Student: The target is tRNA CCA-pyrophosphorylase, with this sequence: MSTRITPLQVYKLLPGTNCKKCGTTCMGFAMKLINRQARIEDCPLLTSDPKYAGKLAELTKLLAPLISASETLVNIDLDKCIGCGNCVIACPANVVLDTRAGKGLNPLSDEVLWLVEDGKIKVLHLEKCRRYPPHRMNCNVCELVCYSEAIKVVA

The starting minibinder is: GRRYLEMREYQSDGSVKPYRAFEVDGVLVLREEENPDMVVVIPDEDLDEMIEMFRAHAPDYDVVYEEVQ

The two are predicted to dock like this:
């Protein structure tokens, strides 16, 4: 089974100093790295201080799949979907497109990426997924919250 | 959800980034309130250690964690 990259896993490979030279705390930087909103070299301690060479090497290896990924499909198996709505309220694109999703509610707009209708996920605008250009986030939130395993992010 | 987590991350210029978690079938999804594209899933096994880390690094983080009946 593949292991997903977690915030704490990344944090433990950072200096942990919260010096904020990258503009944020080390946990903030870890979250940015996961979301591809920062690069490893944005931490000056990792790149310039030899005592972090081991952590730099491990972090580079850990994040390599994020950096090298071509755009992958979000695959949905409707037969497995139970209509729980987890992916709908957790999806960052949905939250931006309809603020009801950010409040844990099913969207009313047809501009969203997806919503629940008739007890199943209904995909409306999969092209708005943050994994695609221009954003190219390494987002797998929908897979992580889909306990029926209906959603897979396919590399 | 039955769990409540807020975290305020203090920036170098003194401003704050507010985060709020929501619970999705027993796991927390932490999202920046002003930037929904800043989102992470907190695995259940990592939660306590992450809260300890936030509290150990006050004032860089201001965290509230509660379980609601």
């Amino acid at each position: 089974m593949s292991t997903r990259i977690t915030p704490l896993q990344v944090y433990k490979l950072l200096p942990g100093t919260n010096c904020k030279k990258c503009g944020t705390t080390c946990m903030g930087f870890a979250m940015k790295l996961i979301n591809r909103q920062a690069r490893i070299e944005d931490c000056p301690l990792l790149t310039s201080d030899p005592k972090y060479a081991g952590k730099l090497a491990e972090l580079t290896k850990l994040l390599a799949p994020l950096i090298s990924a071509s755009e992958t499909l979000v695959n949905i198996d409707l037969d497995k979907c139970i209509g729980c709505g987890n992916c709908v309220i957790a999806c960052p694109a949905n939250v931006v497109l309809d603020t009801r999703a950010g409040k844990g509610l099913n969207p009313l707009s047809d501009e969203v990426l997806w919503l629940v209708e008739d007890g199943k996920i209904k995909v409306l605008h999969l092209e708005k997924c943050r994994r695609y250009p221009p954003h190219r986030m390494n987002c797998n939130v929908c897979e992580l919250v889909c306990y029926s395993e209906a959603i897979k992010v396919v590399a | 959800g039955r769990r409540y987590l807020e975290m305020r991350e203090y920036q170098s210029d003194g401003s704050v980034k507010p985060y709020r978690a929501f619970e999705v079938d027993g796991v927390l999804v932490l999202r920046e309130e002003e930037n929904p594209d800043m989102v992470v899933v907190i695995p259940d096994e990592d939660l306590d250690e992450m809260i300890e880390m936030f509290r150990a690094h006050a004032p860089d983080y201001d965290v509230v964690y509660e379980e609601v009946q």

Tutor: All the structures and outcomes we discuss are predicted by a model, and none has been measured.

Student: What does S12K do to the binder?

Tutor: Computed binding goes up. In this loop, serine rests against target K20. Lysine keeps that contact and adds one with target G23, including a hydrogen bond between the backbones. The gain may therefore reflect how the loop sits more than the new charge. This mutant becomes the template.

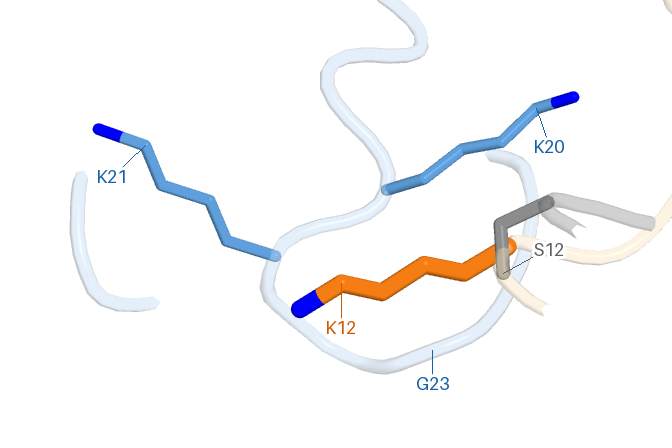
S12K beside target K20, K21 and G23, with the old side chain gray, the new one orange and target residues blue. Here and below, any dashes link polar atoms that lie close in one sampled model; only those that persist from model to model count as bonds in the text.

Student: What about V24L, in the second strand?

Tutor: It is a poorer predicted binder. Leucine touches the same target residues as valine, N86, I89 and V145, while binder Y10 loses its backbone hydrogen bond to target K20. Perhaps the longer side chain shifts the binder slightly. The template keeps valine.

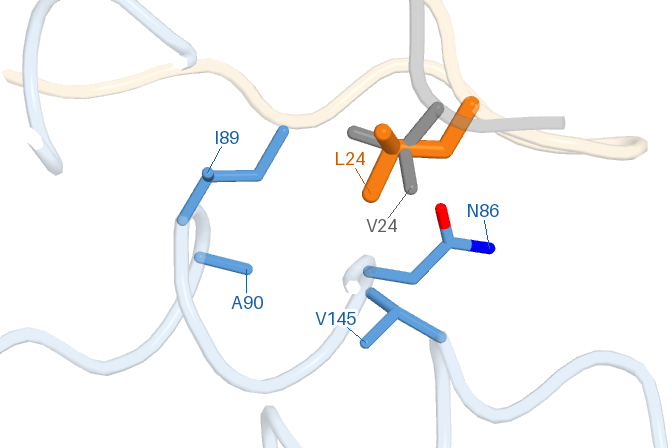
V24L with target N86, I89, A90 and V145.

Student: And M38F, in the fourth strand?

Tutor: That is predicted to destabilize the complex greatly. Methionine lies against target M31 and K32. Phenylalanine also reaches target N35, but neighboring binder D37 loses its close fit against target R130. A rigid ring may suit this spot less well than a flexible chain.

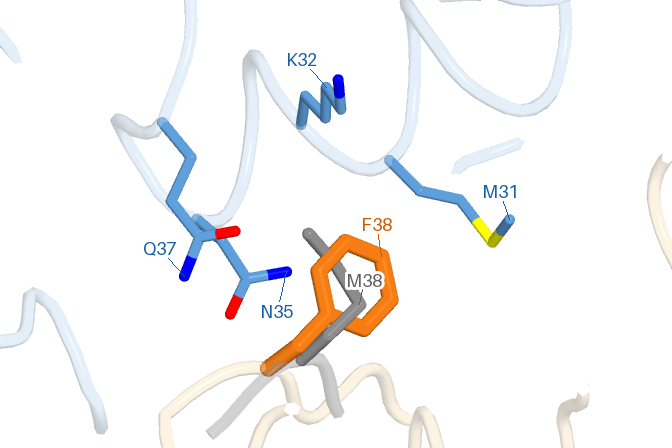
M38F with target M31, K32, N35 and Q37.

Student: How does E9D + V27I + D60E fare?

Tutor: The predicted effect is strongly negative. Binder E9 hydrogen-bonds to target T24, T25 and the G28 backbone; the shorter aspartate gives up those bonds and pairs with target K20. At binder position 60, glutamate loses aspartate's salt bridge to K20 and hydrogen bond to target N18. Binder I27 gains contact with target V145. The length of the acids probably matters, though no single replacement can be blamed.

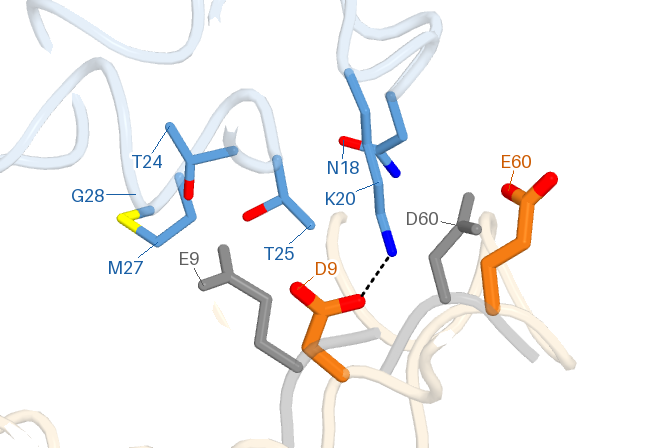
E9D + D60E with target N18, K20, T24, T25 and G28.

Student: What happens with D25V + M50A + H57K?

Tutor: Computed binding falls sharply, and the model cannot place the binder reliably, so there are no new contacts to interpret. In the template, binder D25 hydrogen-bonds to target N86, M50 nestles against target L8 and M27, and H57 only grazes the surface. Losing that bond or that hydrophobic bulk could plausibly hurt.

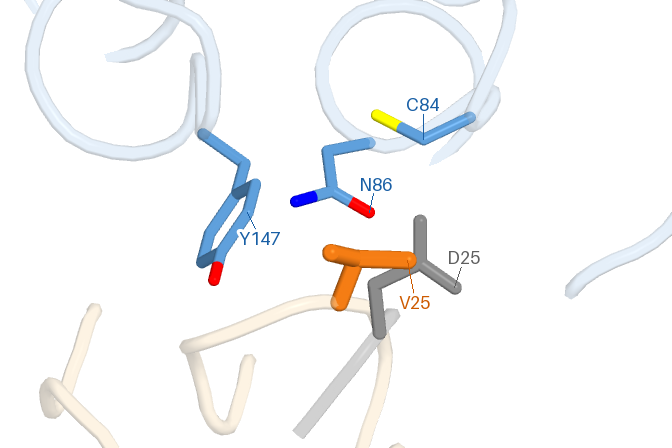
D25V with target C84, N86 and Y147.

Student: What does the mutant D46E show?

Tutor: It is predicted to be very damaging. In the binder's helix, both acids hydrogen-bond to target T6 and touch L8, so local contacts do not explain it. Farther off, binder Y61 loses its bond to the target M27 backbone, hinting that the extra length displaces the binder.

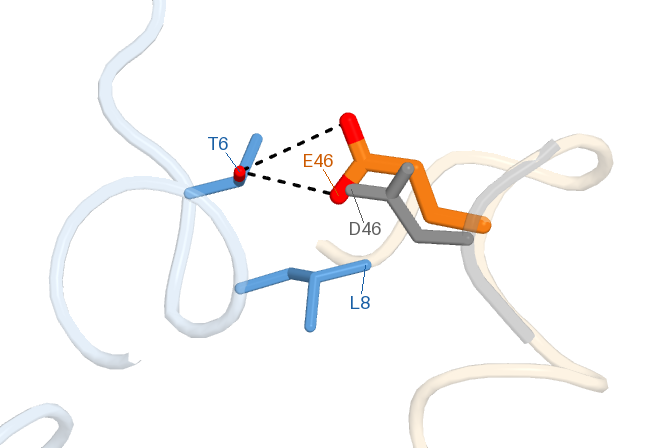
D46E with target T6 and L8.

Student: And M50I, along the same helix?

Tutor: This is a much poorer predicted binder. Methionine spans target L8 and M27, whereas isoleucine reaches only L8. Binder E9 also loses its bonds to target T25 and G28. The site seems to need a long, unbranched side chain.

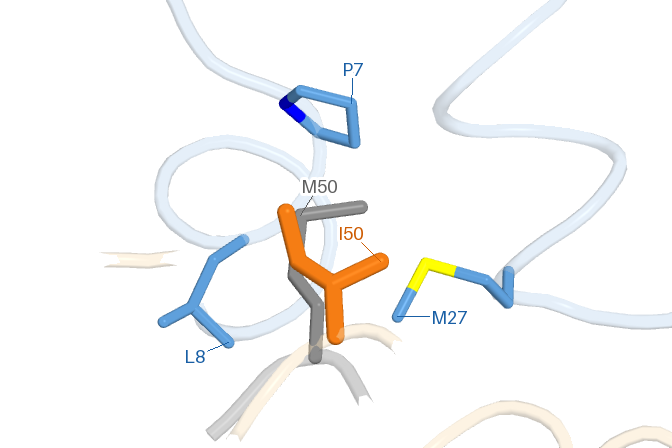
M50I with target P7, L8 and M27.

Student: What is the effect of D60N?

Tutor: Computed binding drops steeply. Without its charge, this loop residue leaves target K20 and N18 and hydrogen-bonds to target T24 and T25, which binder E9 relinquishes. Aspartate's salt bridge probably holds the loop in place, leaving those threonines to E9.

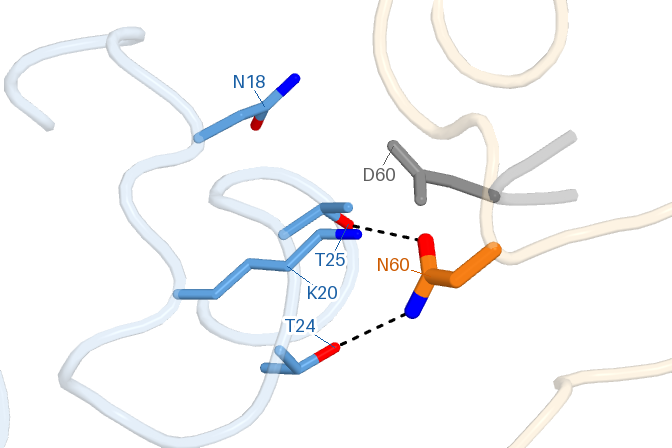
D60N with target N18, K20, T24 and T25.

Student: How about K17T + V24L + D25N?

Tutor: The combination is predicted to stabilize the complex greatly. Binder K17 sits near target K32, and threonine removes that likely repulsion without making a lasting contact. Binder L24 keeps valine's partners. At binder position 25, asparagine trades the bond to target N86 for bonds to the backbone of target L144 and C146; unlike aspartate, its amide can donate hydrogen bonds. This mutant cannot apportion the credit, and all three replacements enter the template.

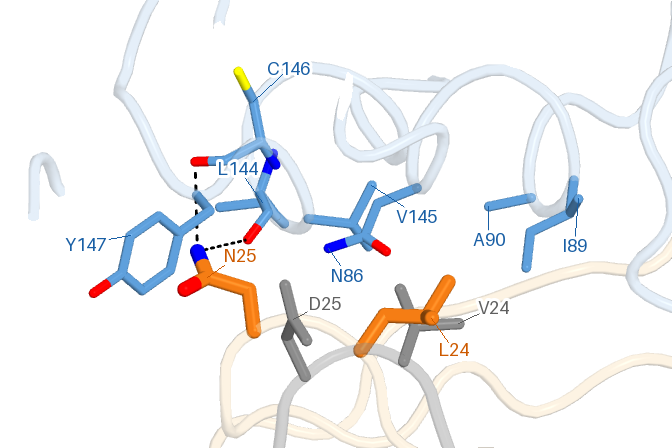
V24L + D25N with target N86, I89, L144, V145, C146 and Y147.

Student: What comes of Y10Q + R31F + M50I?

Tutor: The predicted effect is heavily negative. Binder position 10 loses its backbone bond to target K20. Phenylalanine at 31 touches target V95 but forfeits arginine's hydrogen bond to the target A90 backbone. Binder I50 loses steady contact with both target L8 and M27. M50I is unfavorable alone on the earlier template, so the other replacements are hard to judge.

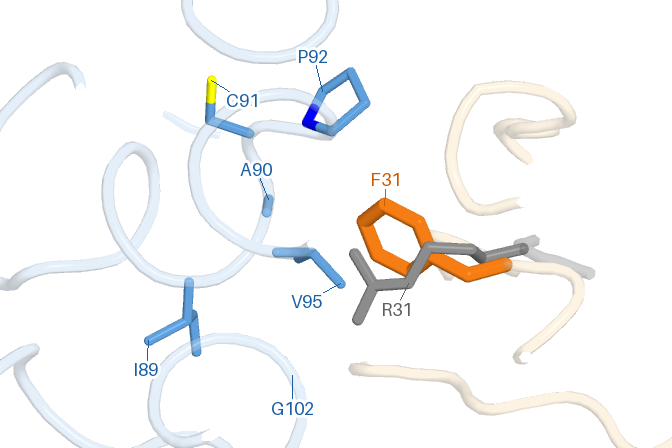
R31F with target I89, A90, P92 and V95.

Student: What if the template takes L24V?

Tutor: Computed binding goes down. Valine loses contact with target I89, and binder N25 exchanges its bonds to target L144 and C146 for one to the V145 backbone. Leucine is thus disfavored in the earlier template but favored here, possibly because it positions the neighboring asparagine. It stays.

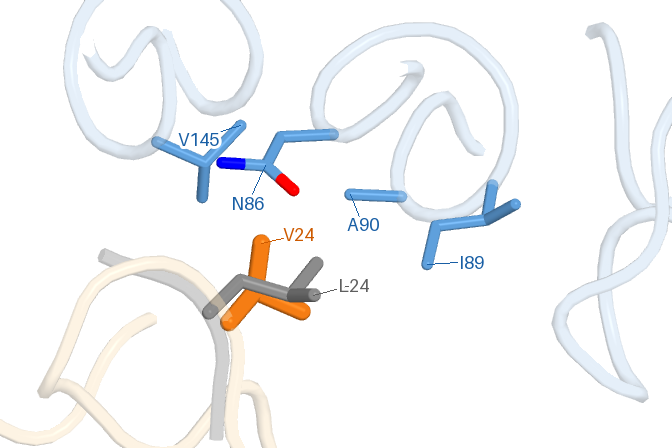
L24V with target N86, I89, A90 and V145.

Student: And E49L, in the helix?

Tutor: It is predicted to be highly damaging. Leucine still touches target L8 but cannot form glutamate's salt bridge with target K12. Binder E9 also loses bonds to target T25 and G28. The charge pair may help align the helix, and with it the rest of the binder.

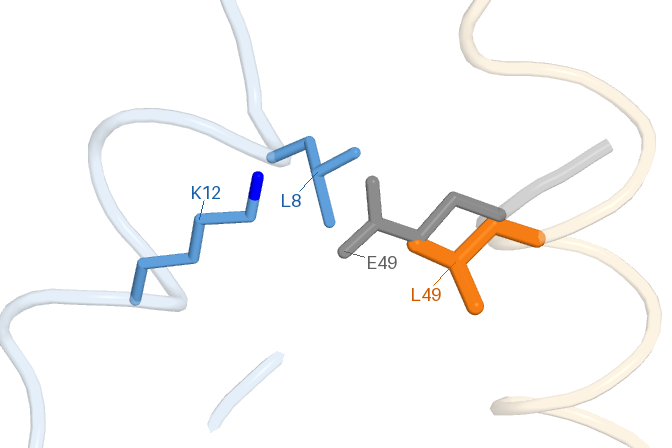
E49L with target L8 and K12.

Student: What does E9P do in the first strand?

Tutor: It makes a far poorer predicted binder. Proline loses all of glutamate's bonds to target T24, T25 and G28. Binder Y10 and Q11 also lose theirs, to target K20 and T24 respectively. Proline lacks a backbone NH and restricts the chain's shape, so it may distort the strand too.

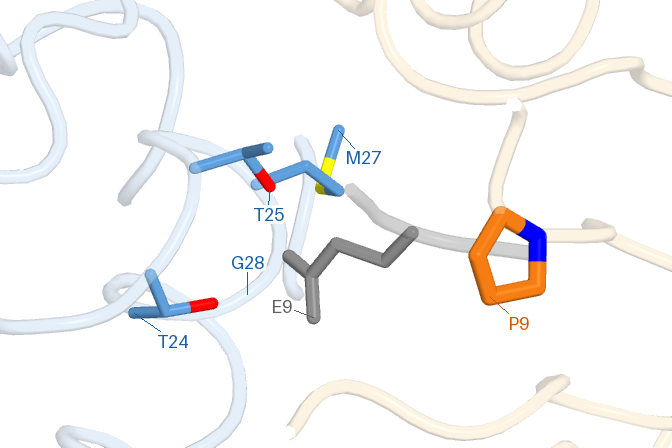
E9P with target T24, T25, M27 and G28.

Student: How does Q11L + R31I + D46E turn out?

Tutor: It is predicted to destabilize the complex severely. Binder Q11 hydrogen-bonds to target T24, while leucine merely brushes target K20. Isoleucine at 31 meets target V95 but loses the bond to A90. Binder E46 retains target T6 and L8. The lost polar contacts may contribute, but D46E already fares badly alone on the earlier template.

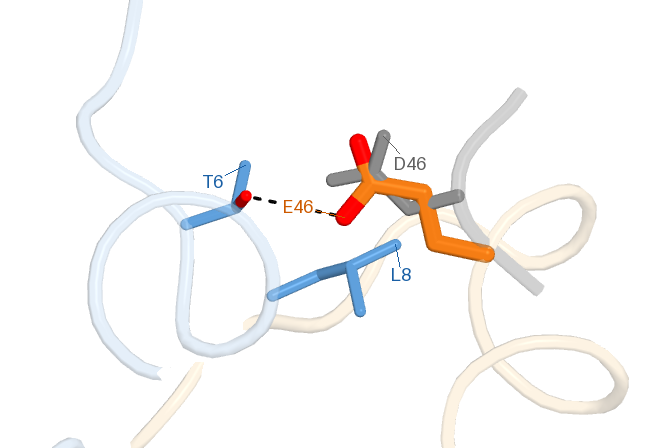
D46E with target T6 and L8.

Student: What about H57N?

Tutor: It is predicted to be tolerated, with essentially no change. Histidine, in the binder's helix, only skims target Y11, G16 and N18, and asparagine similarly skims Y11 and N18. Little seems to depend on either side chain, and the template keeps histidine.

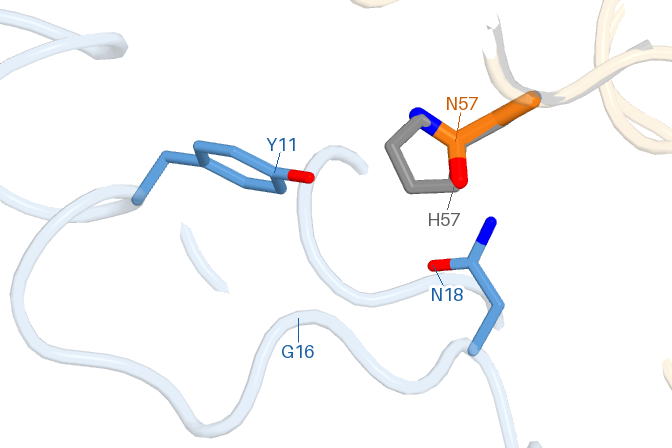
H57N with target Y11, G16 and N18.

Student: And D37W + V39T + D46L?

Tutor: Computed binding goes down a long way. Tryptophan spreads onto target A93, V96 and H135 but sacrifices binder D37's salt bridge with target R130. The more polar threonine at 39 loses contact with target V141, and leucine at 46 loses the bond to target T6 and contact with L8. The added surface apparently cannot offset these losses, whose separate costs are unknown.

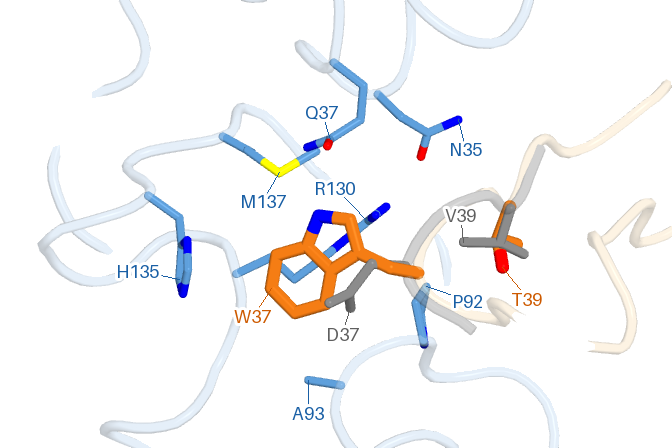
D37W + V39T with target N35, Q37, P92, A93, R130, H135 and M137.

Student: Which design is best overall?

Tutor: The template carrying S12K + K17T + V24L + D25N, a far better predicted binder than the start, with a confidently modelled interface. Its sequence is: GRRYLEMREYQKDGSVTPYRAFELNGVLVLREEENPDMVVVIPDEDLDEMIEMFRAHAPDYDVVYEEVQ

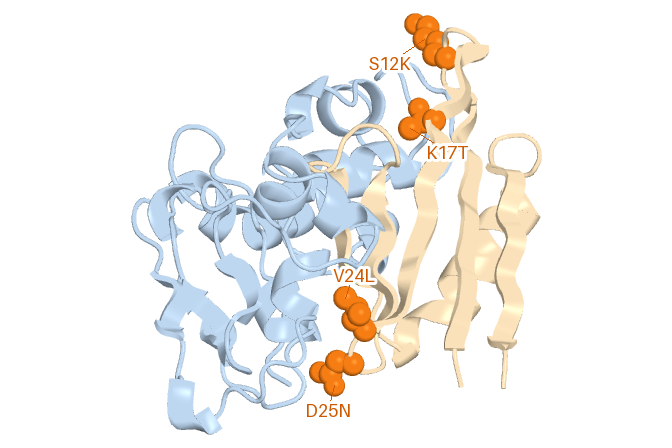
The whole final complex, with the target pale blue, the binder pale orange and side chains that differ from the start as orange spheres.

Student: What does this target want from a binder?

Tutor: The predictions favor flexible hydrophobic side chains at binder positions 38 and 50, with methionine against target M31 and K32 at the first and spanning L8 and M27 at the second. They also favor well-placed acids: binder E9 at target T24, T25 and G28, D46 at T6, E49 at K12, and D60 at K20 and N18. Binder D37, paired with target R130, and V39, against P92 and V141, look worth keeping, though they change only in combination.

Lysine is favored at binder position 12, beside target G23. So is leucine at 24, against target I89 and V145, when accompanied by N25 bonding to the target backbone and uncharged T17 in place of the lysine near target K32.

The predictions argue against proline at binder position 9, phenylalanine at 38, isoleucine at 50, a longer acid at 46, and removing the charge at 49 or 60. Even a conservative replacement can be costly, and touching more of the target does not by itself raise computed binding.